Side chains at the interface of a minibinder and partner of bursicon

A tyrosine stands at the end of a target strand, with a pair of glutamates before it and a pair of aspartates after. This aromatic ring amid negative charge marks one end of our site on partner of bursicon, from Araneoidea. All structures here are computed, and every effect on binding is a prediction model's verdict on the interface, with nothing measured.

The target sequence is: MPKKMTSNFANYLLITWYTFLLINQVCSREQNEVEVAEVVAAMKDACETLPSTIQVTKEEYDDLGNVVRSCEGTIGVTKCEGTCTSQIQPSVVTPTGFLKDCHCCRETWMRQREILLTDCYTQDGKRIFGQQGTMVIHLKEPEACACHKCGL

The starting minibinder, 72 residues long, is: QNSYFPLYFWDDDFDDPDDYYDLQEALYGEETYYYPNGAVVITVPLSPNEVDFYFTYSKGKGSYIRVRWLDQ

Modelled complex:
Amino acid sequence: MPKKMTSNFANYLLITWYTFLLINQVCSREQNEVEVAEVVAAMKDACETLPSTIQVTKEEYDDLGNVVRSCEGTIGVTKCEGTCTSQIQPSVVTPTGFLKDCHCCRETWMRQREILLTDCYTQDGKRIFGQQGTMVIHLKEPEACACHKCGL
Amino acid sequence: QNSYFPLYFWDDDFDDPDDYYDLQEALYGEETYYYPNGAVVITVPLSPNEVDFYFTYSKGKGSYIRVRWLDQ
């Protein structure tokens, strides 16, 4: 039986289906619910810096591995959230046969903060008062977010 | 789940101020970071919204930080 020389059409369909799977895996997977054309226009640069809340617990240990104290607090922070436009094109230089131009909502600028944890306890669970009843931690959080090439 | 949390922590006793712990990377798997001063940081994802950072210095002194996102 000779080889099926309709291979251009069948190969095209197989390659197209495979690229849809890979695109969904790389960047746009979490954004698949936003599929309508009007929403596509809204997706282009919908990356924002938004407020978020975290609960932080920090424990300190001495040189013997014993807990010196455990401190906790609830802290308002920032996050990056939103969608970015990504593209894919055929390529012979990649293992998948396609070149991905993937963009992700990521920080452009970071800012430093000091955070005070006010609820400190001993290993036995007793409240610590005074100077050792608080703990300062330092964090860096996004001040601005934008679309950047993924993987940087 | 569409959110990215580039939050970084450091400890003045253990870290260079330019070295931070990336919470977003920790959510995807356990990782270990080695610092020039001999400090080691291990990140352990506990759940989709909770991660531990275990920080130790080469002399045995250490700490850990647990972070839980409340608006997830």

The binder's first strand pairs with the target backbone at Lys140, and the loop before it reaches the target's Lys79, Cys80 and Glu81. Its fifth strand runs alongside the target strand ending in our tyrosine, Tyr61. Every edit is to the binder, and each mutant is built on and compared with the incumbent, the best design so far.

Q: What happens when we change Tyr8 to Lys in the first strand?

A: The mutant scores above the start and becomes the incumbent. Lysine keeps the backbone hydrogen bond to the target's Lys140 and still rests on its Met110, though the packing against Lys140 goes. A positive charge may suit the nearby target Glu107, but no salt bridge appears.

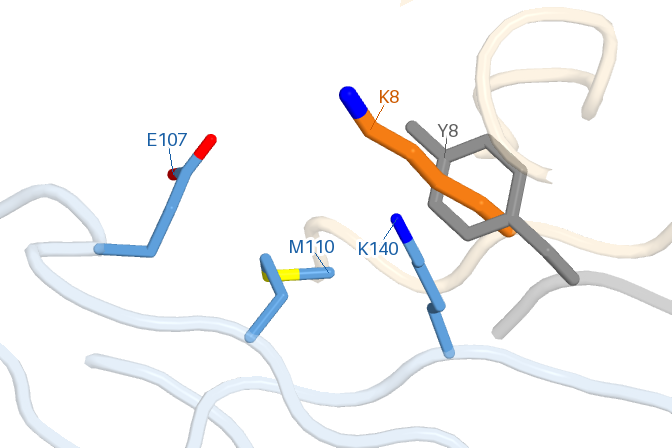
Tyr8 to Lys, with the old side chain gray, the new one orange, and the target's Glu107, Met110 and Lys140 blue. The close-ups each come from a single predicted structure, whose polar contacts are dashed; the text goes by what most predictions agree on, which may be fewer bonds.

Q: What about Phe5 to Glu with Asp12 to Gln, in the loops flanking that strand?

A: The pair scores about level, so the incumbent stays. Glutamate gives up the ring's contact with target Lys79, and glutamine only grazes target Val136 and His138, where aspartate hydrogen-bonds to the histidine. The binder also lets go of the target's Cys80 and Glu81, so lost contacts need not mean a lower rank.

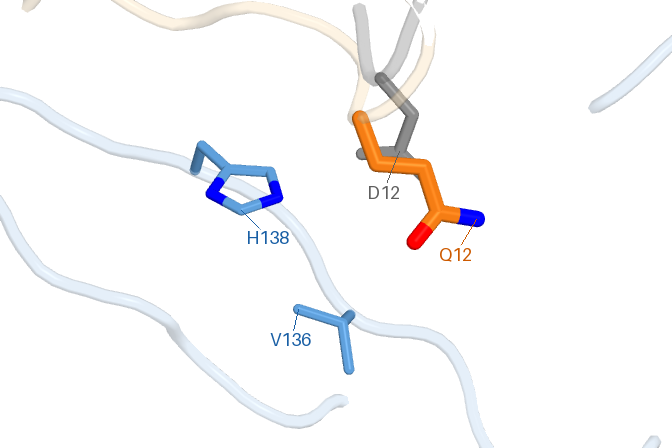
Asp12 to Gln beside the target's Val136 and His138.

Q: Suppose we change Gly62 to Arg in the fifth strand?

A: This scores above the incumbent and is carried forward. Glycine offers a backbone hydrogen bond to target Tyr61; arginine loses that bond but lies against the tyrosine. A long, positive side chain plausibly suits a ring in acidic surroundings.

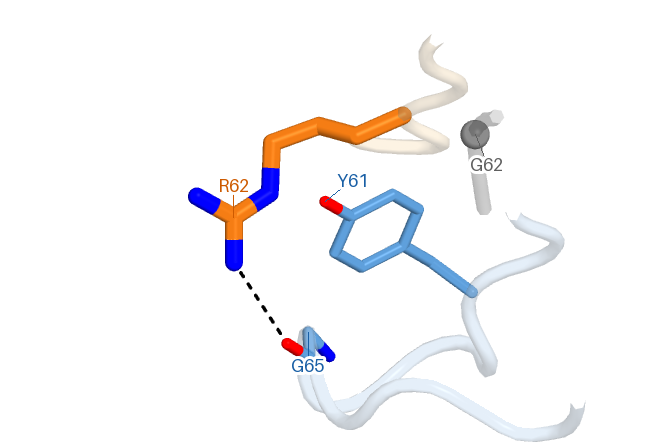
Gly62 to Arg near the target's Tyr61 and Gly65.

Q: How does Leu7 to Met fare, just before the first strand?

A: It roughly ties, and leucine stays. Both side chains nestle against the target's Ile54, Val77 and Glu141, suggesting that this largely nonpolar patch accepts either of these similarly sized hydrophobic residues.

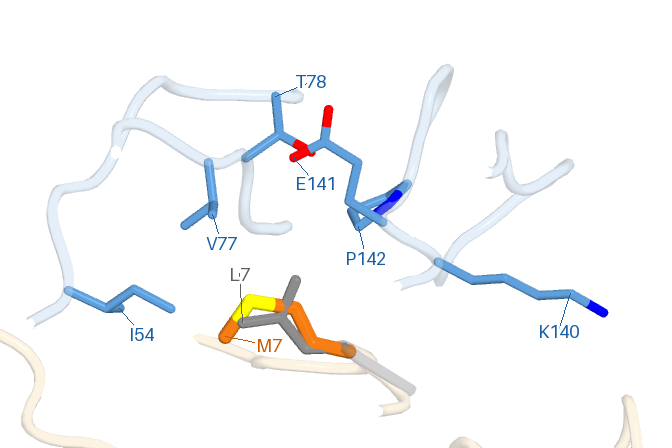
Leu7 to Met among target residues including Ile54, Val77 and Glu141.

Q: Back in the fifth strand, what does Arg62 to Val do?

A: Valine scores below the incumbent and is dropped. It still touches target Tyr61, so contact alone seems insufficient, and arginine's reach or charge may matter. The binder's Asp11 also loses its salt bridge to target Lys58.

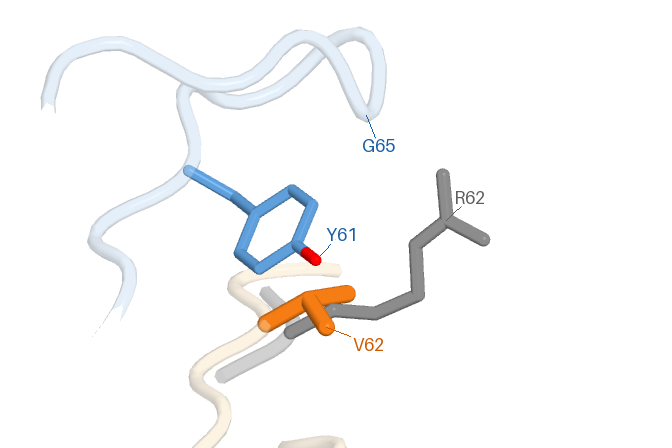
Arg62 to Val near the target's Tyr61 and Gly65.

Q: Further along that strand, what follows from Tyr64 to Arg with Ile65 to Leu?

A: The mutant scores far above the incumbent, and both edits are kept. Arg64 preserves tyrosine's backbone bond to target Glu59 and its packing against Glu59 and Tyr61, while adding a salt bridge to that glutamate. Leu65 leans on target Lys58 as isoleucine does.

The pose shifts too, and the binder's Arg62 now hydrogen-bonds to the target backbone at Tyr61, Asp62 and Asp63. Charge pairing is an attractive explanation, but we cannot divide the credit between simultaneous edits.

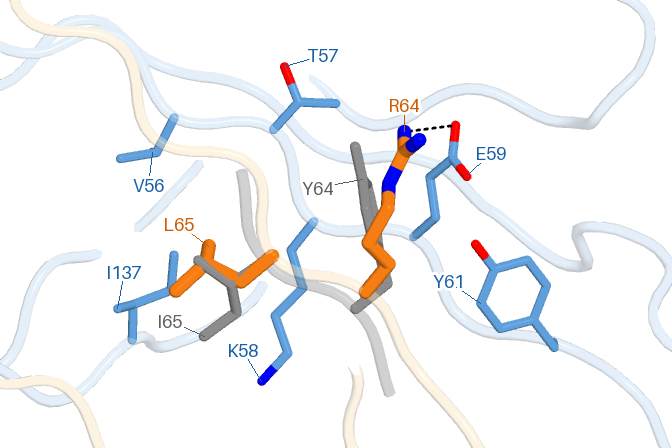
Tyr64 to Arg and Ile65 to Leu by the target's Lys58, Glu59 and Tyr61, with the old binder laid onto the new pose.

Q: What comes of Asp12 to Thr, in the loop after the first strand?

A: The standing is about unchanged, and aspartate remains. Either residue merely brushes target His138 in this pose, so there is probably little to lose.

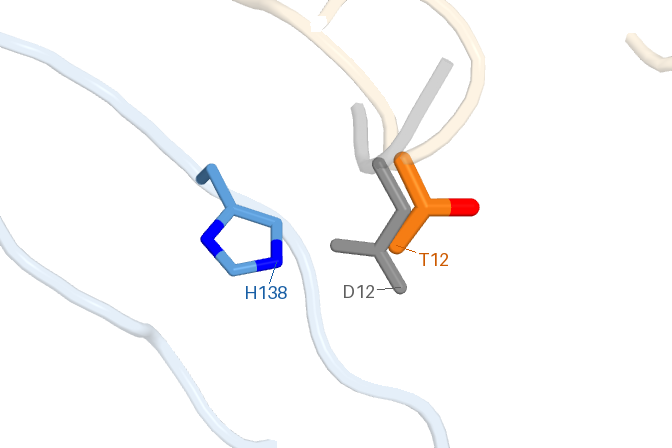
Asp12 to Thr beside the target's His138.

Q: And Phe55 to Ile, in the fourth strand?

A: It scores above the incumbent and takes its place. Neither side chain holds a lasting contact with the target. Elsewhere, the binder's Leu7, Tyr20 and Tyr33 gain contacts with target Leu139, Met1 and Pro2 respectively, while its Asn2 and Pro6 part from target Gly82 and Met110. Repacking within the binder could be responsible, but that is an inference.

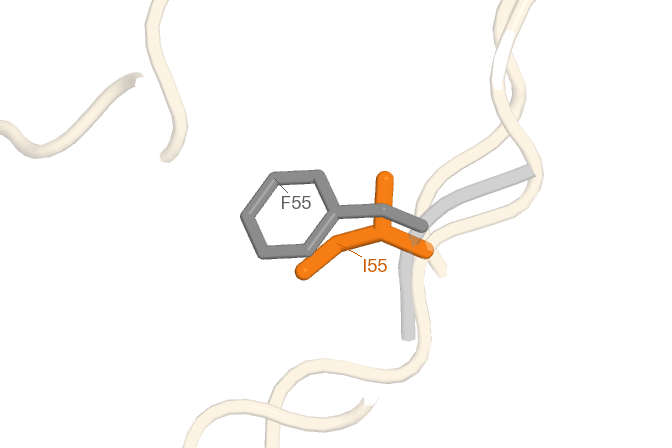
Phe55 to Ile, with no target residue near enough to draw.

Q: What if we now change Lys8 to Tyr, restoring the starting residue?

A: The reversal scores below the incumbent, so lysine stays. Tyrosine keeps the contacts with target Met110 and Lys140 and even adds a hydrogen bond to target Glu107. However, the binder's opening loop loses contacts with the target's Ser52, Lys79 and Leu139, which may outweigh the local gain. Lysine is preferred in both backgrounds.

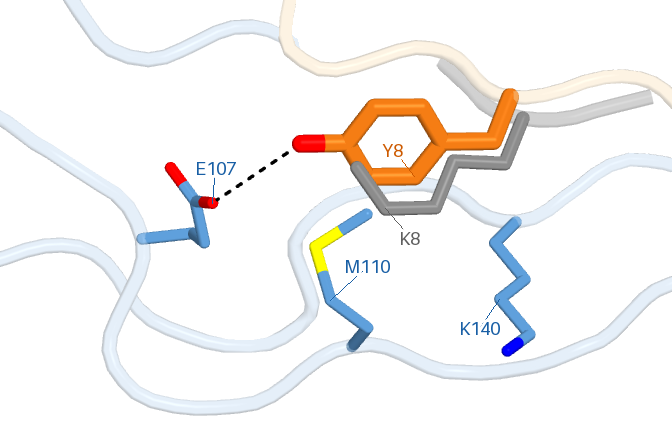
Lys8 to Tyr with the target's Glu107, Met110 and Lys140.

Q: How do Pro36 to Trp, in a loop, and Arg66 to Val, in the fifth strand, do together?

A: They score far below the incumbent and are discarded. Proline's faint touch on target Met1 disappears, while valine retains the backbone bond to target Thr57. The binder's Tyr20, Tyr35 and Tyr57 lose target contacts, and its Asp13 comes close to the like-charged target Glu60. Removing a loop-stiffening proline or a positive charge could each contribute; this mutant cannot separate them.

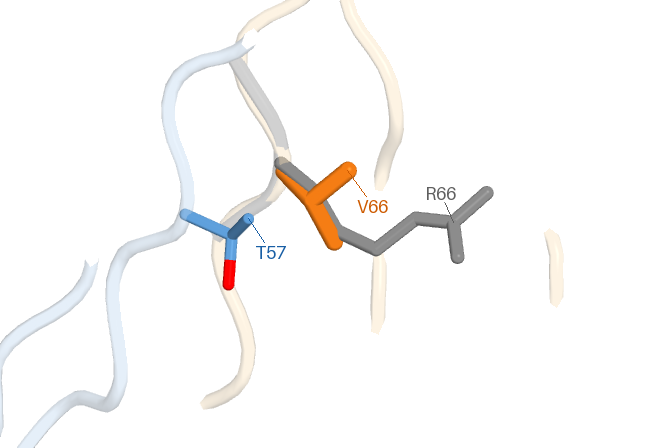
Arg66 to Val opposite the target's Thr57.

Q: What is the effect of Glu25 to Gln, in the helix?

A: It scores on a par with the incumbent and is not kept. Neither residue engages the target steadily, which may explain why removing the charge matters so little.

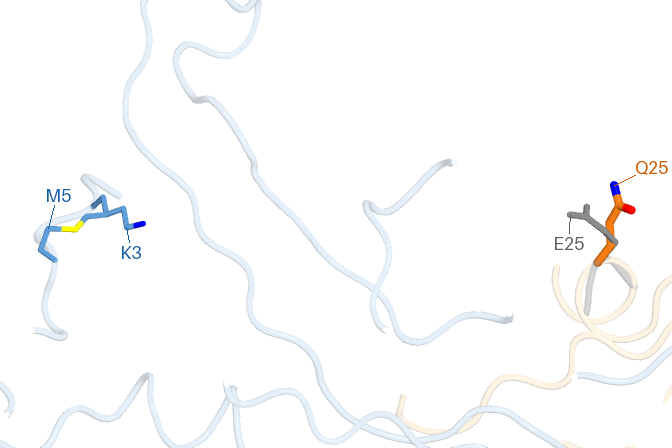
Glu25 to Gln with the target's Lys3 and Met5.

Q: Where does Pro6 to Lys with Trp10 to Tyr land, in the opening loop and first strand?

A: Below the incumbent, so neither edit survives. Lysine keeps proline's contact with target Glu107 but loses target Pro142. Tyrosine retains tryptophan's partners, the target's Gln112, His138, Leu139 and Lys140, and adds a hydrogen bond to Gln112. A looser loop or a smaller ring might account for the decline.

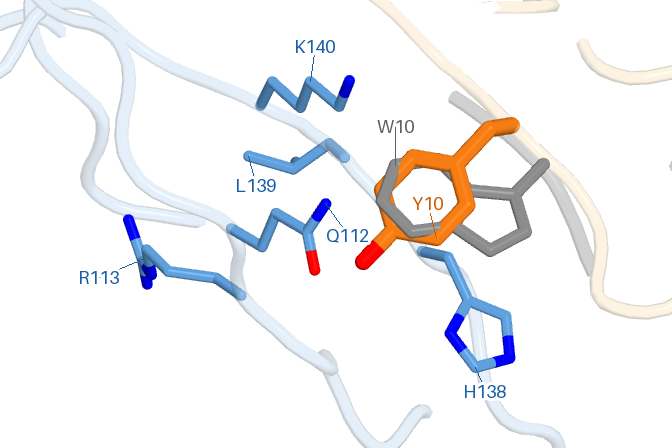
Trp10 to Tyr against the target's Gln112, His138, Leu139 and Lys140.

Q: What about Phe5 to Tyr in the opening loop, plus Thr43 to Val in the third strand?

A: This mutant scores below the incumbent and is set aside. Tyrosine stays against target Lys79 but leaves target Ser52, while binder position 43 has no stable target partner either way. The binder's Lys8, Phe9 and Trp10 also lose some packing. The added hydroxyl or a change within the fold could be responsible.

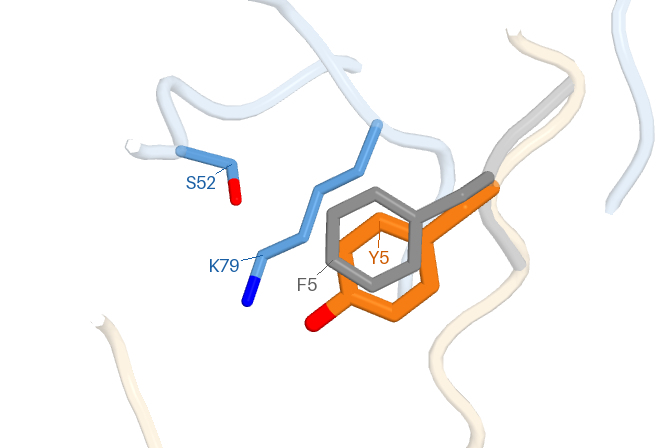
Phe5 to Tyr beside the target's Ser52 and Lys79.

Q: In the same loop, how does Ser3 to Thr compare?

A: The two score about alike, and serine stays. Threonine keeps the hydrogen bond to target Glu81 but drops that to target Lys79. A regained backbone bond between binder Asn2 and target Gly82 may compensate.

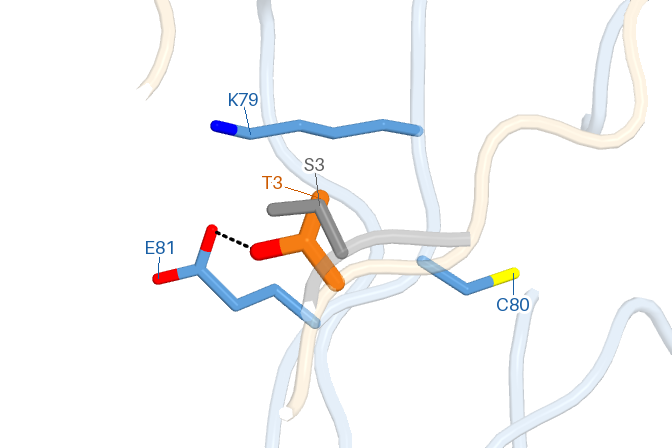
Ser3 to Thr by the target's Lys79, Cys80 and Glu81.

Q: Suppose we move a charge along the fifth strand, with Arg64 to Met and Val67 to Arg?

A: The result scores below the incumbent, which stands. Methionine keeps the backbone bond and packing but cannot form the salt bridge to target Glu59, and arginine brings a charge to valine's nonpolar partner, target Ile54. Either could be costly. The pose also shifts, and the opening loop loses hydrogen bonds to the target's Lys79, Cys80 and Glu81.

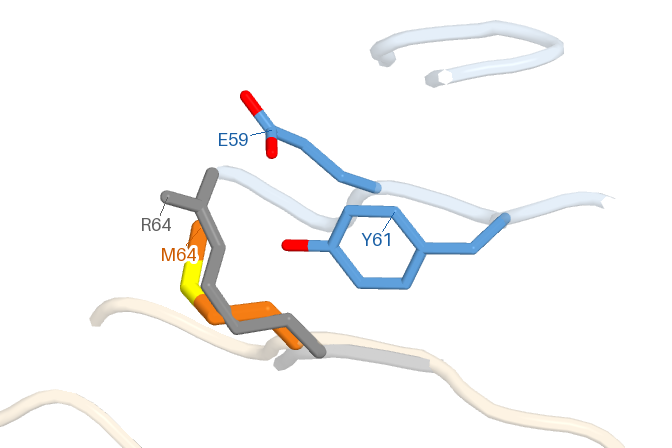
Arg64 to Met by the target's Glu59 and Tyr61, with the old binder superposed on the new pose.

Q: What does Val67 to Tyr do by itself in that strand?

A: Tyrosine scores below valine and is not adopted. It touches target Val56 as well as Ile54, but the binder's Ser3, Phe5 and Lys8 lose contacts. The larger side chain may disturb how the rest of the binder sits.

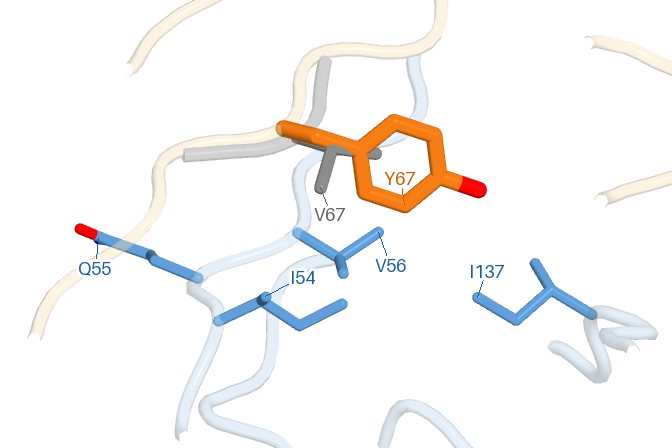
Val67 to Tyr near the target's Ile54, Gln55, Val56 and Ile137.

Q: And Leu7 to Pro, in the opening loop?

A: It scores below the incumbent, so leucine remains. Leucine fits against the target's Ile54, Val77, Leu139 and Glu141, whereas proline only skims its Leu139 and Lys140, and the pose moves. Since methionine is tolerated here, proline probably lacks the reach or backbone freedom this patch requires.

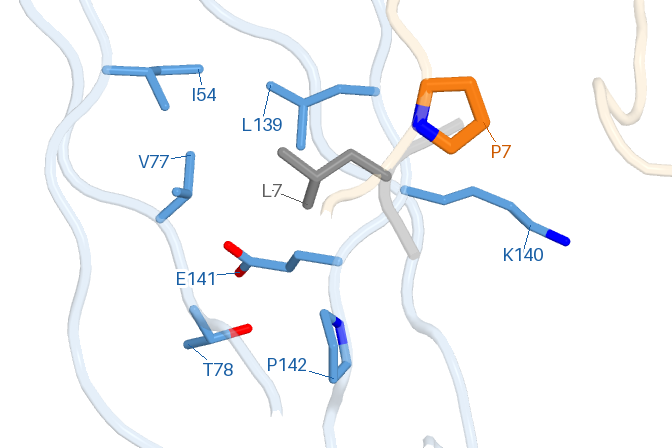
Leu7 to Pro among the target's Ile54, Val77, Leu139, Lys140 and Glu141, with the old binder overlaid on the new pose.

The best design overall carries Tyr8 to Lys, Phe55 to Ile, Gly62 to Arg, Tyr64 to Arg and Ile65 to Leu. It scores far above the start, and its interface is predicted with confidence.

Its sequence is: QNSYFPLKFWDDDFDDPDDYYDLQEALYGEETYYYPNGAVVITVPLSPNEVDFYITYSKGKRSRLRVRWLDQ

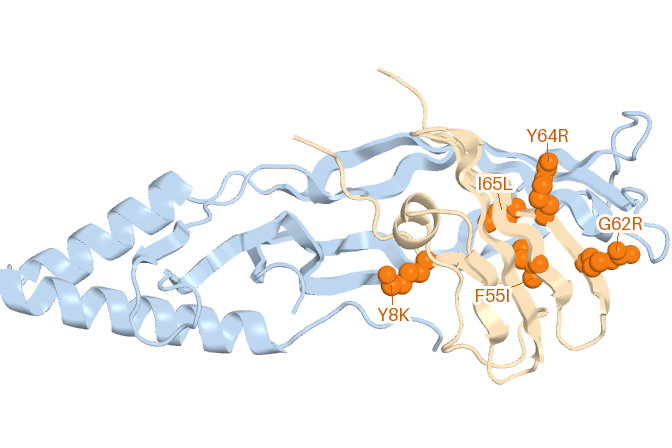
The whole final complex, with the target pale blue, the binder pale orange and side chains that differ from the start as orange spheres.

So what does this target want? The predictions favor backbone pairing along both target strands, with long, positive side chains facing the acidic stretch: binder Arg62 on target Tyr61, and binder Arg64 bridging to target Glu59, a gain seen together with binder Leu65. They also favor lysine over tyrosine at binder position 8, leucine or methionine at 7, a compact valine at 67 and, away from the interface, isoleucine at 55. The binder's Phe5, Pro6, Phe9 and Trp10 supply further packing, though no mutant isolates their contributions.

The predictions argue against proline at binder position 7, valine in place of Arg62 and bulk at 67, and strongly against combining Pro36 to Trp with Arg66 to Val. They also favor judging the whole interface, since an extra hydrogen bond at one position can come with a poorer fit elsewhere.